# Design review: a minibinder for a Nevskiaceae DUF4224 domain-containing protein

Target sequence: MNAQQIDHIKQEHGLAKKLSKSQTVVMNWLGKGWQAYCVSGTRVEVNGNPVGTTATMASLEKLGLIEKIGVAAWQATEAGKQ

Starting binder, 65 residues: SSSDDDDLRRFNAALASALISLGIPVPGPGADPSTISSILSSLSDDTFEKVIEEAGDKLEEAAKS

The predicted pose of the binder on its target:
């Protein structure tokens, strides 16, 4: 394995804990069991409060921390609750 | 439950405080959630994200006091 592959594996195992500030706000809600919904354009809400954008949700999805539960709706995975 | 309502109220207050900190005017004291949401929906995604980040910082500060 080359150095780039090793770095990718390390990111999958460790960098989920080094979230951006935007990602952290979303995970603080969804980690408690709240669900997020895309309500207009790129804007995402939890229980009527704007919390982020669909770009934020896509990045968290790629990290395995959230999953879709419907059209334009998300919840935390088990990994995202830790 | 009442603790969930408190979380929502604290986040809304943090959003209002964040808007003020970033120089975005908030009409009247104690602006309600619908007013805050309207202001946020008028912002670019970049500015909106900065407001969300600032609100998160304010919530962290409040939780430690």
């Amino acid at each position: 394995m080359n150095a780039q592959q090793i770095d990718h594996i390390k990111q999958e195992h460790g960098l989920a804990k080094k979230l951006s500030k935007s990602q952290t706000v979303v995970m603080n809600w969804l980690g408690k069991g709240w669900q997020a919904y895309c309500v207009s354009g790129t804007r995402v809400e939890v229980n009527g409060n704007p919390v982020g954008t669909t770009a934020t949700m896509a990045s968290l999805e790629k990290l395995g921390l959230i999953e879709k539960i419907g059209v334009a709706a998300w919840q935390a995975t088990e990994a995202g609750k830790q | 439950s009442s603790s969930d309502d408190d979380d929502l109220r604290r986040f809304n207050a943090a959003l209002a405080s964040a808007l003020i900190s970033l120089g975005i005017p908030v009409p009247g004291p104690g602006a309600d959630p619908s007013t805050i949401s309207s202001i946020l929906s008028s912002l670019s995604d970049d500015t909106f994200e900065k407001v969300i980040e600032e609100a998160g910082d304010k919530l962290e500060e409040a939780a430690k006091s």

The site on this DUF4224 protein had a helical side, running from K21 through V25 and W29 to K32, and a strand side that included R43 and the stretch from N49 to T53. The binder began with helix 1 against target W29, helix 2 beside target P50, and helix 3 spanning both sides. All structures and binding effects here were predicted by a model, and experiments might show something different.

## Trial 1: F48E

F48, in binder helix 3, lay against target R43, P50, G52 and T53. With glutamate there, the design ranked far worse than the start and could not be placed reliably on the target. A charged side chain was probably a poor substitute for a ring covering the strand surface.

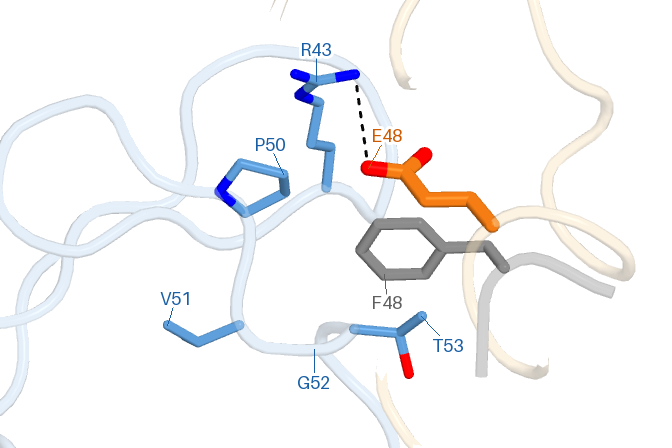
F48E beside target R43 and P50 to T53, with the old side chain gray, the new one orange and target residues blue. These views use one predicted model apiece and draw its polar contacts as dashes; a bond that most other predictions lack is treated as absent in the text.

## Trial 2: D4L/L8F/F48V

In helix 1, D4 touched target W34 and L8 touched target W29 and N47, while F48 covered the strands. The variant ranked far worse, and no dependable complex emerged. Losing the F48 ring again was a plausible cause, although the helix 1 mutations may have contributed.

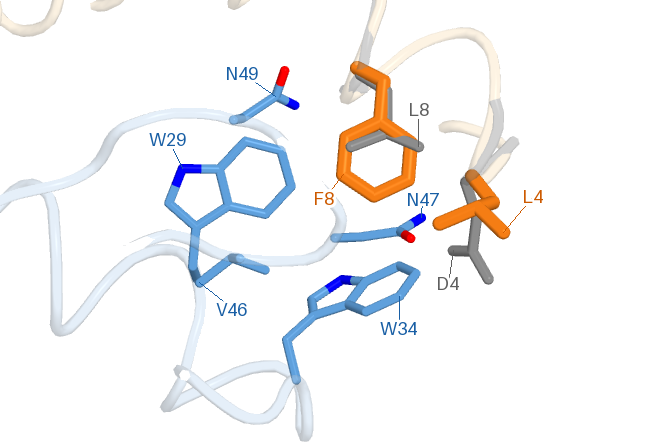
L8F and D4L near target W29, W34 and N47.

## Trial 3: F48S/I52F/D57R

Along helix 3, F48 covered the strands, I52 met target V25 and V51, and D57 formed a salt bridge with target K21. The modelled interaction got weaker. S48 hydrogen-bonded to target R43, F52 lay across target P50 to T53, and R57 only grazed K21. The new ring may have partly replaced F48, but it left V25, and binder F11 also lost contact with target W29 and N49.

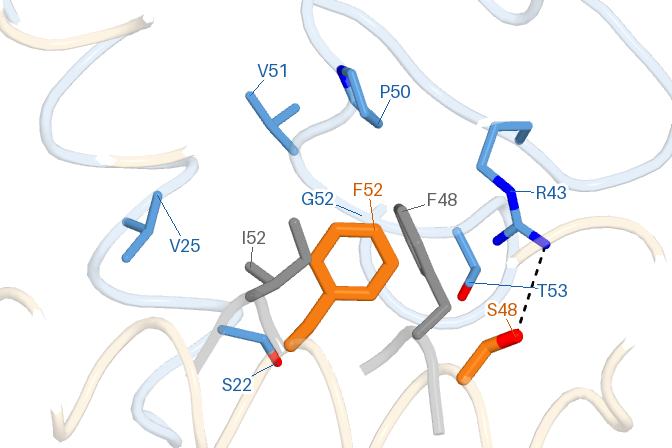
I52F and F48S with target V25, R43 and P50 to T53.

## Trial 4: I52V

This mutation took one carbon from I52, which rested on target V25 and V51. The design ranked worse, so the start remained the current lead. Valine reached the same residues but presumably filled the hydrophobic space between them less completely.

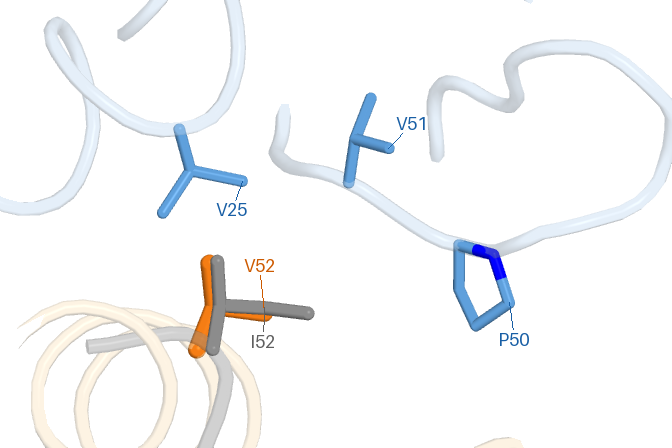
I52V beside target V25, P50 and V51.

## Trial 5: L8M/S37R/G56L

L8 sat against target W29 and N47. S37 in helix 2 only brushed target G48 and P50, as G56 in helix 3 did target V25. The modelled interaction became much stronger, and this variant became the current lead.

M8 added target W34 to leucine's contacts. R37 lay along target P50 and formed a salt bridge with target E45, while L56 settled against target K21, T24 and V25. Filling underused parts of the interface probably helped, but no single mutation could be credited.

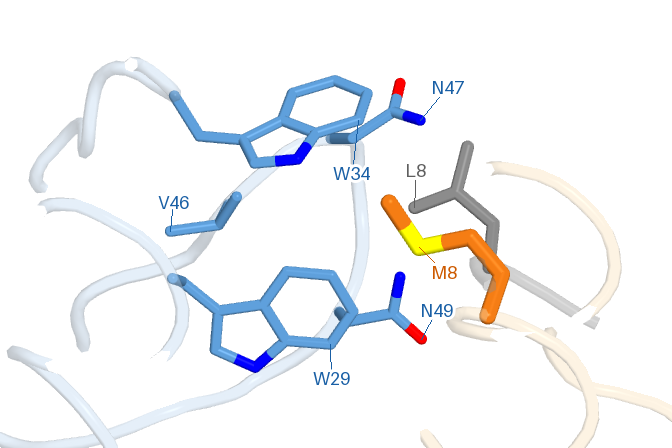
L8M among target W29, W34 and N47.

## Trial 6: M8I/L43V/E53Q

In the current lead, M8 touched target W29, W34 and N47, loop residue L43 made a backbone hydrogen bond to target R43, and E53 leaned on target K21. Changing them together ranked far worse. No convincing binding mode remained to show which mutation was responsible.

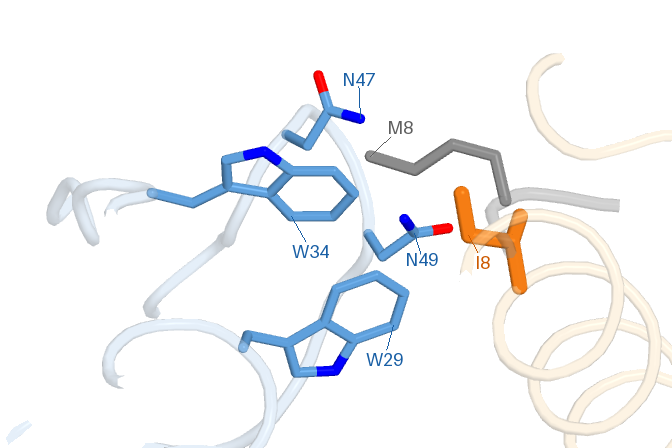
M8I with target W29, W34 and N47.

## Trial 7: F11I/R37L/K64R

F11 in helix 1 nestled among target V25, W29, N49 and V51, R37 paired with target E45, and K64 in helix 3 had no consistent target partner. This design also ranked far worse, with no reliable placement. Loss of the ring or the salt bridge seemed a likelier cause than the conservative change at position 64.

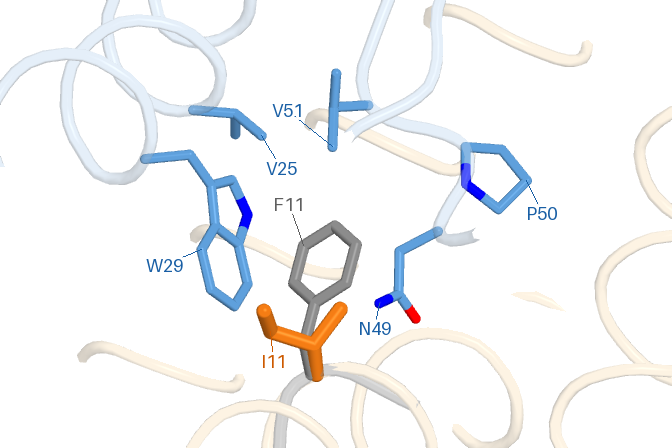
F11I, overlaid on the earlier design's pose, with target V25, W29, N49 and V51.

## Trial 8: E53Q

Binder E53, next to target K21, became a neutral amide of similar size. That alone ranked far worse and left the binder's position uncertain. Attraction to the lysine may have mattered even without a salt bridge, though the contacts did not explain so large an effect. This mutation could have sufficed for the result of trial 6.

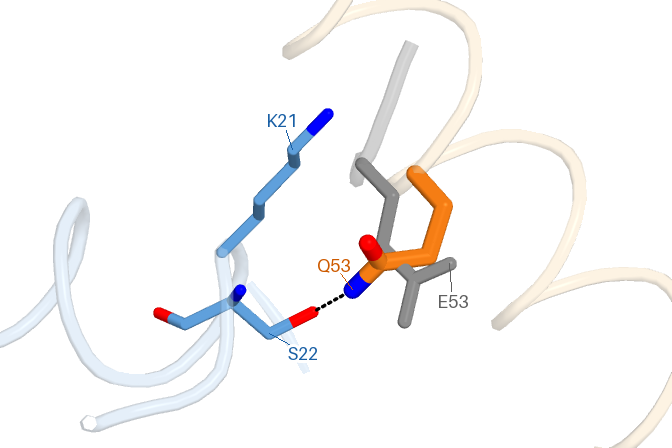
E53Q beside target K21 and S22.

## Trial 9: F11Y

A hydroxyl was added to the ring lying among target V25, W29, N49 and V51. The modelled interaction got stronger, and Y11 joined the current lead. Tyrosine kept those contacts and hydrogen-bonded to the backbone of target P50, which likely accounted for the gain.

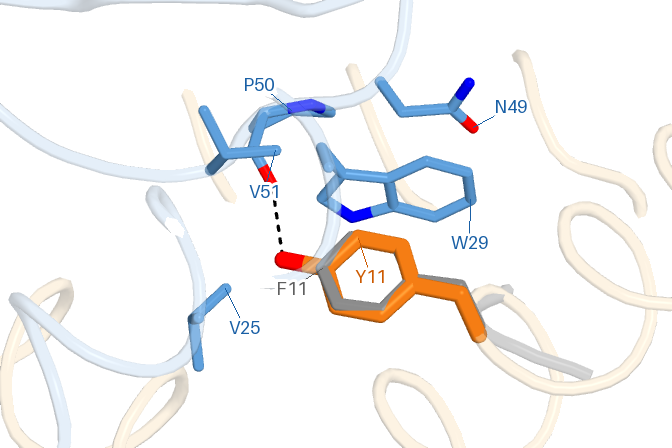
F11Y among target V25, W29, N49, P50 and V51.

## Trial 10: D7M

D7 in helix 1 touched target W29 and formed a salt bridge with target K32. The ranking was essentially unchanged with methionine, and D7 was kept. M7 lay against both residues, so nonpolar contact may have offset the lost charge pair.

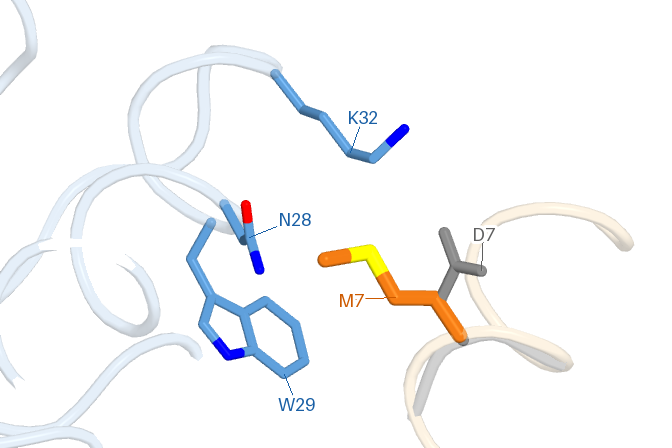
D7M near target N28, W29 and K32.

## Trial 11: Y11F/E49D/L56V

Y11 bonded to the target P50 backbone, E49 in helix 3 hydrogen-bonded to target S22, T53 and T56, and L56 covered target K21, T24 and V25. Trimming all three made the modelled interaction much weaker. On the target, F11 retained only V25 and V51, D49 scarcely reached S22 and T53, and V56 met only K21. The shorter side chains apparently lacked reach, though their effects could not be separated.

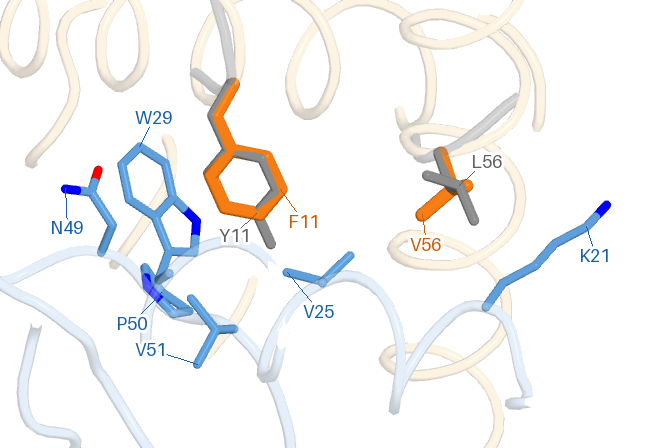
Y11F and L56V with target K21, V25, W29 and V51, the old binder overlaid on the new pose.

## Trial 12: D7V/R37K/E53L

D7 paired with target K32, R37 paired with target E45, and E53 touched target K21. The variant ranked far worse and had no well-defined position on the target. Given trial 8, neutralizing E53 was the main suspect, without clearing the other mutations.

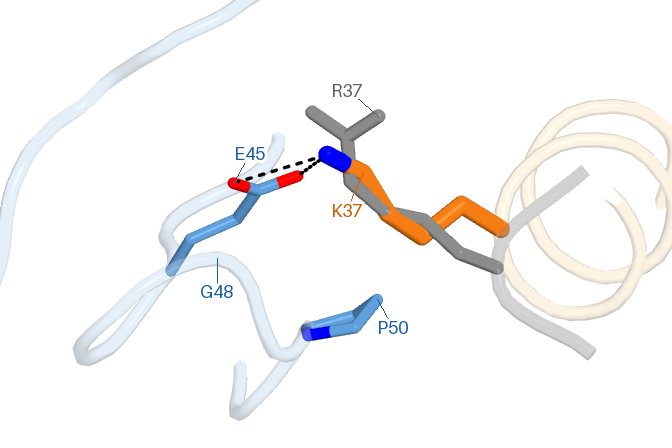
R37K beside target E45, G48 and P50.

## Trial 13: R37K/L43W/F48Q

R37 contacted target E45 and P50, L43 had its backbone bond to target R43, and F48 covered the strands. The result ranked worse than the current lead. K37 kept the salt bridge but lost P50, and W43 kept the backbone bond. Q48 hydrogen-bonded to target R43 and the G52 backbone but gave up P50 and T53. The new polar bonds seemingly did not repay the lost packing.

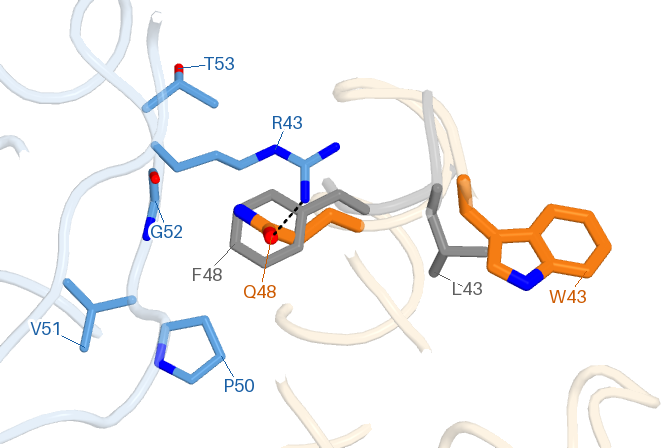
F48Q and L43W with target R43 and P50 to T53.

## Trial 14: D45E

Binder D45, at the start of helix 3, hydrogen-bonded to target T42 and formed a salt bridge with target R43. Lengthening it weakened the modelled interaction. The glutamate still bonded to T42, but the salt bridge disappeared, as did the backbone bond between binder S44 and R43. Since the charge was unchanged, aspartate's shorter geometry probably mattered.

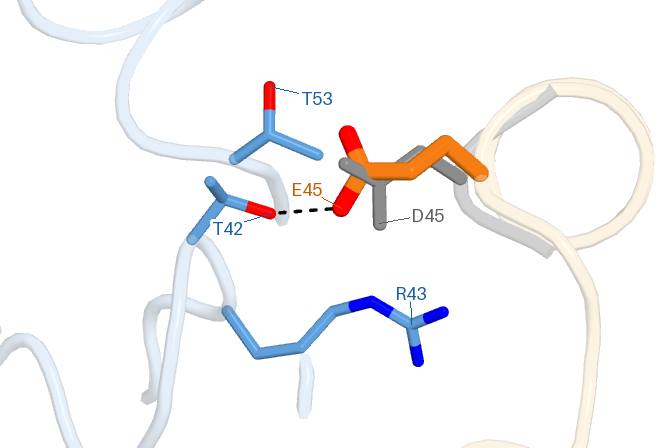
D45E beside target T42, R43 and T53.

## Trial 15: D45I/F48S/I52Y

D45 held target T42 and R43, F48 covered the strands, and I52 met target V25 and V51. This combination ranked far worse, yielding no trustworthy complex. Each position had already proved sensitive alone, so the losses may have compounded.

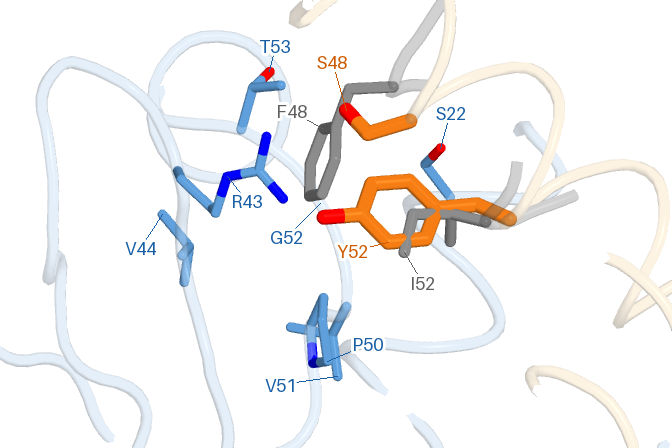
I52Y and F48S near target S22, R43 and P50 to T53.

## Trial 16: M8I/N12S/D45Y

M8 lay against target W29, W34 and N47, N12 in helix 1 hydrogen-bonded to target N49, and D45 engaged target T42 and R43. The design ranked far worse, and its new contacts could not be assigned with confidence. Disturbing helices 1 and 3 together may have removed too much support.

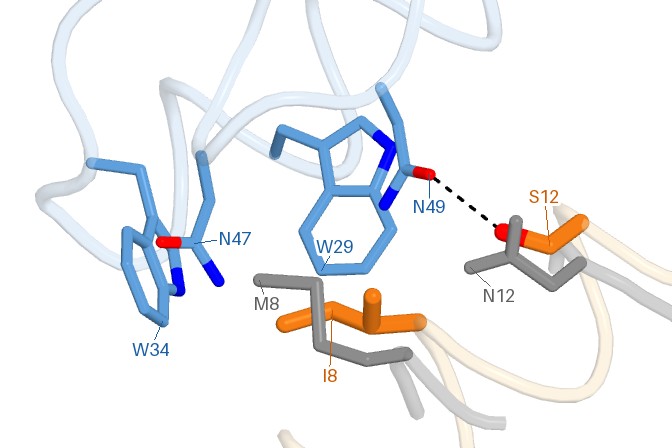
M8I and N12S with target W29, W34, N47 and N49.

## Trial 17: L43V/D45N/E49F

L43 and D45 both engaged target R43, while E49 bonded to target S22, T53 and T56. A much weaker modelled interaction followed. V43 preserved the backbone bond, but N45 offered R43 a hydrogen bond in place of the salt bridge and lost target T42. F49 touched S22 and T53 without bonding to them. Removing the carboxylates was the likely cause.

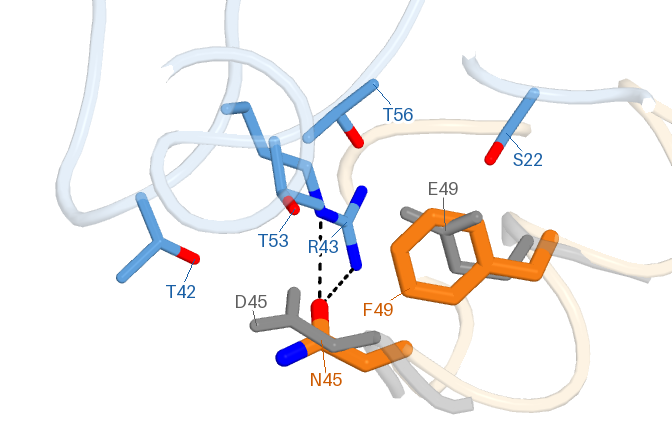
E49F and D45N with target S22, T42, R43, T53 and T56.

## Trial 18: E53D

Binder E53, against target K21, was shortened with its charge intact. The variant ranked worse and was not kept, though it fell less than E53Q had. D53 still touched K21. Together, the two mutations suggested that charge mattered most here and length also contributed.

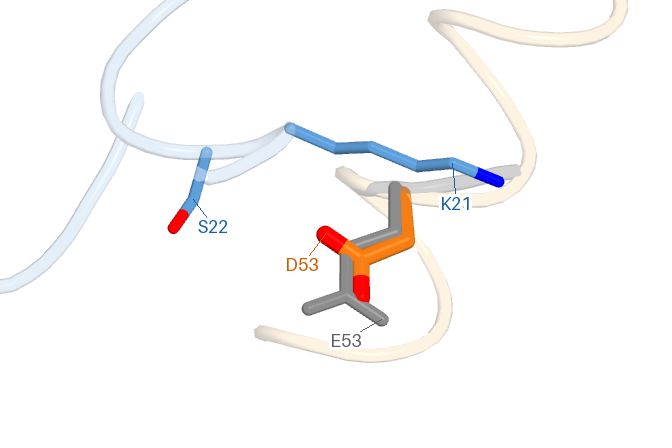
E53D beside target K21 and S22.

## Final design: L8M/F11Y/S37R/G56L

The best design came from trial 9, which added F11Y to the mutations of trial 5. It ranked far better than the start, and its interface was predicted with confidence.

Final sequence: SSSDDDDMRRYNAALASALISLGIPVPGPGADPSTIRSILSSLSDDTFEKVIEEALDKLEEAAKS

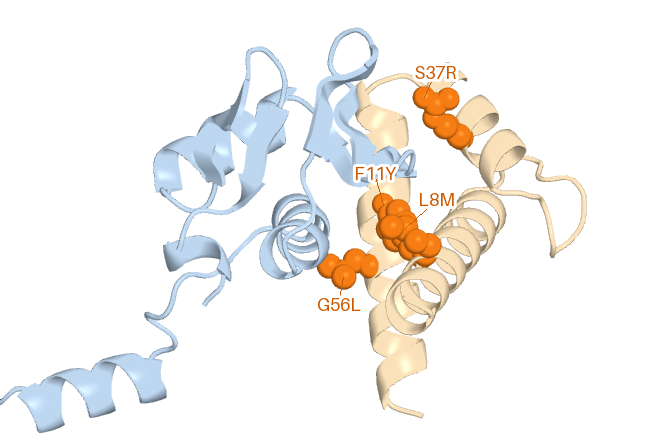
The whole final complex, with the target pale blue, the binder pale orange and the side chains of M8, Y11, R37 and L56 as orange spheres.

## What this target wants from a binder

The predictions favored a well-filled hydrophobic center: phenylalanine at binder position 48 over the target strands, isoleucine at 52 against target V25 and V51, and tyrosine at 11, touching target W29 and bonding to the P50 backbone. Around it, binder M8, R37 and L56 were favored as a set, reaching target W34, E45 and the K21 to V25 stretch, respectively.

They also favored acids of particular lengths on helix 3: aspartate at 45 for target T42 and R43, and glutamate at 53 beside target K21. Glutamate at 49 appeared to suit the hydroxyls of target S22, T53 and T56, although it was never changed alone. Binder position 7 tolerated methionine.

The predictions argued against making binder position 48 small or polar, shrinking 52, neutralizing 53, or swapping aspartate and glutamate at 45 or 53.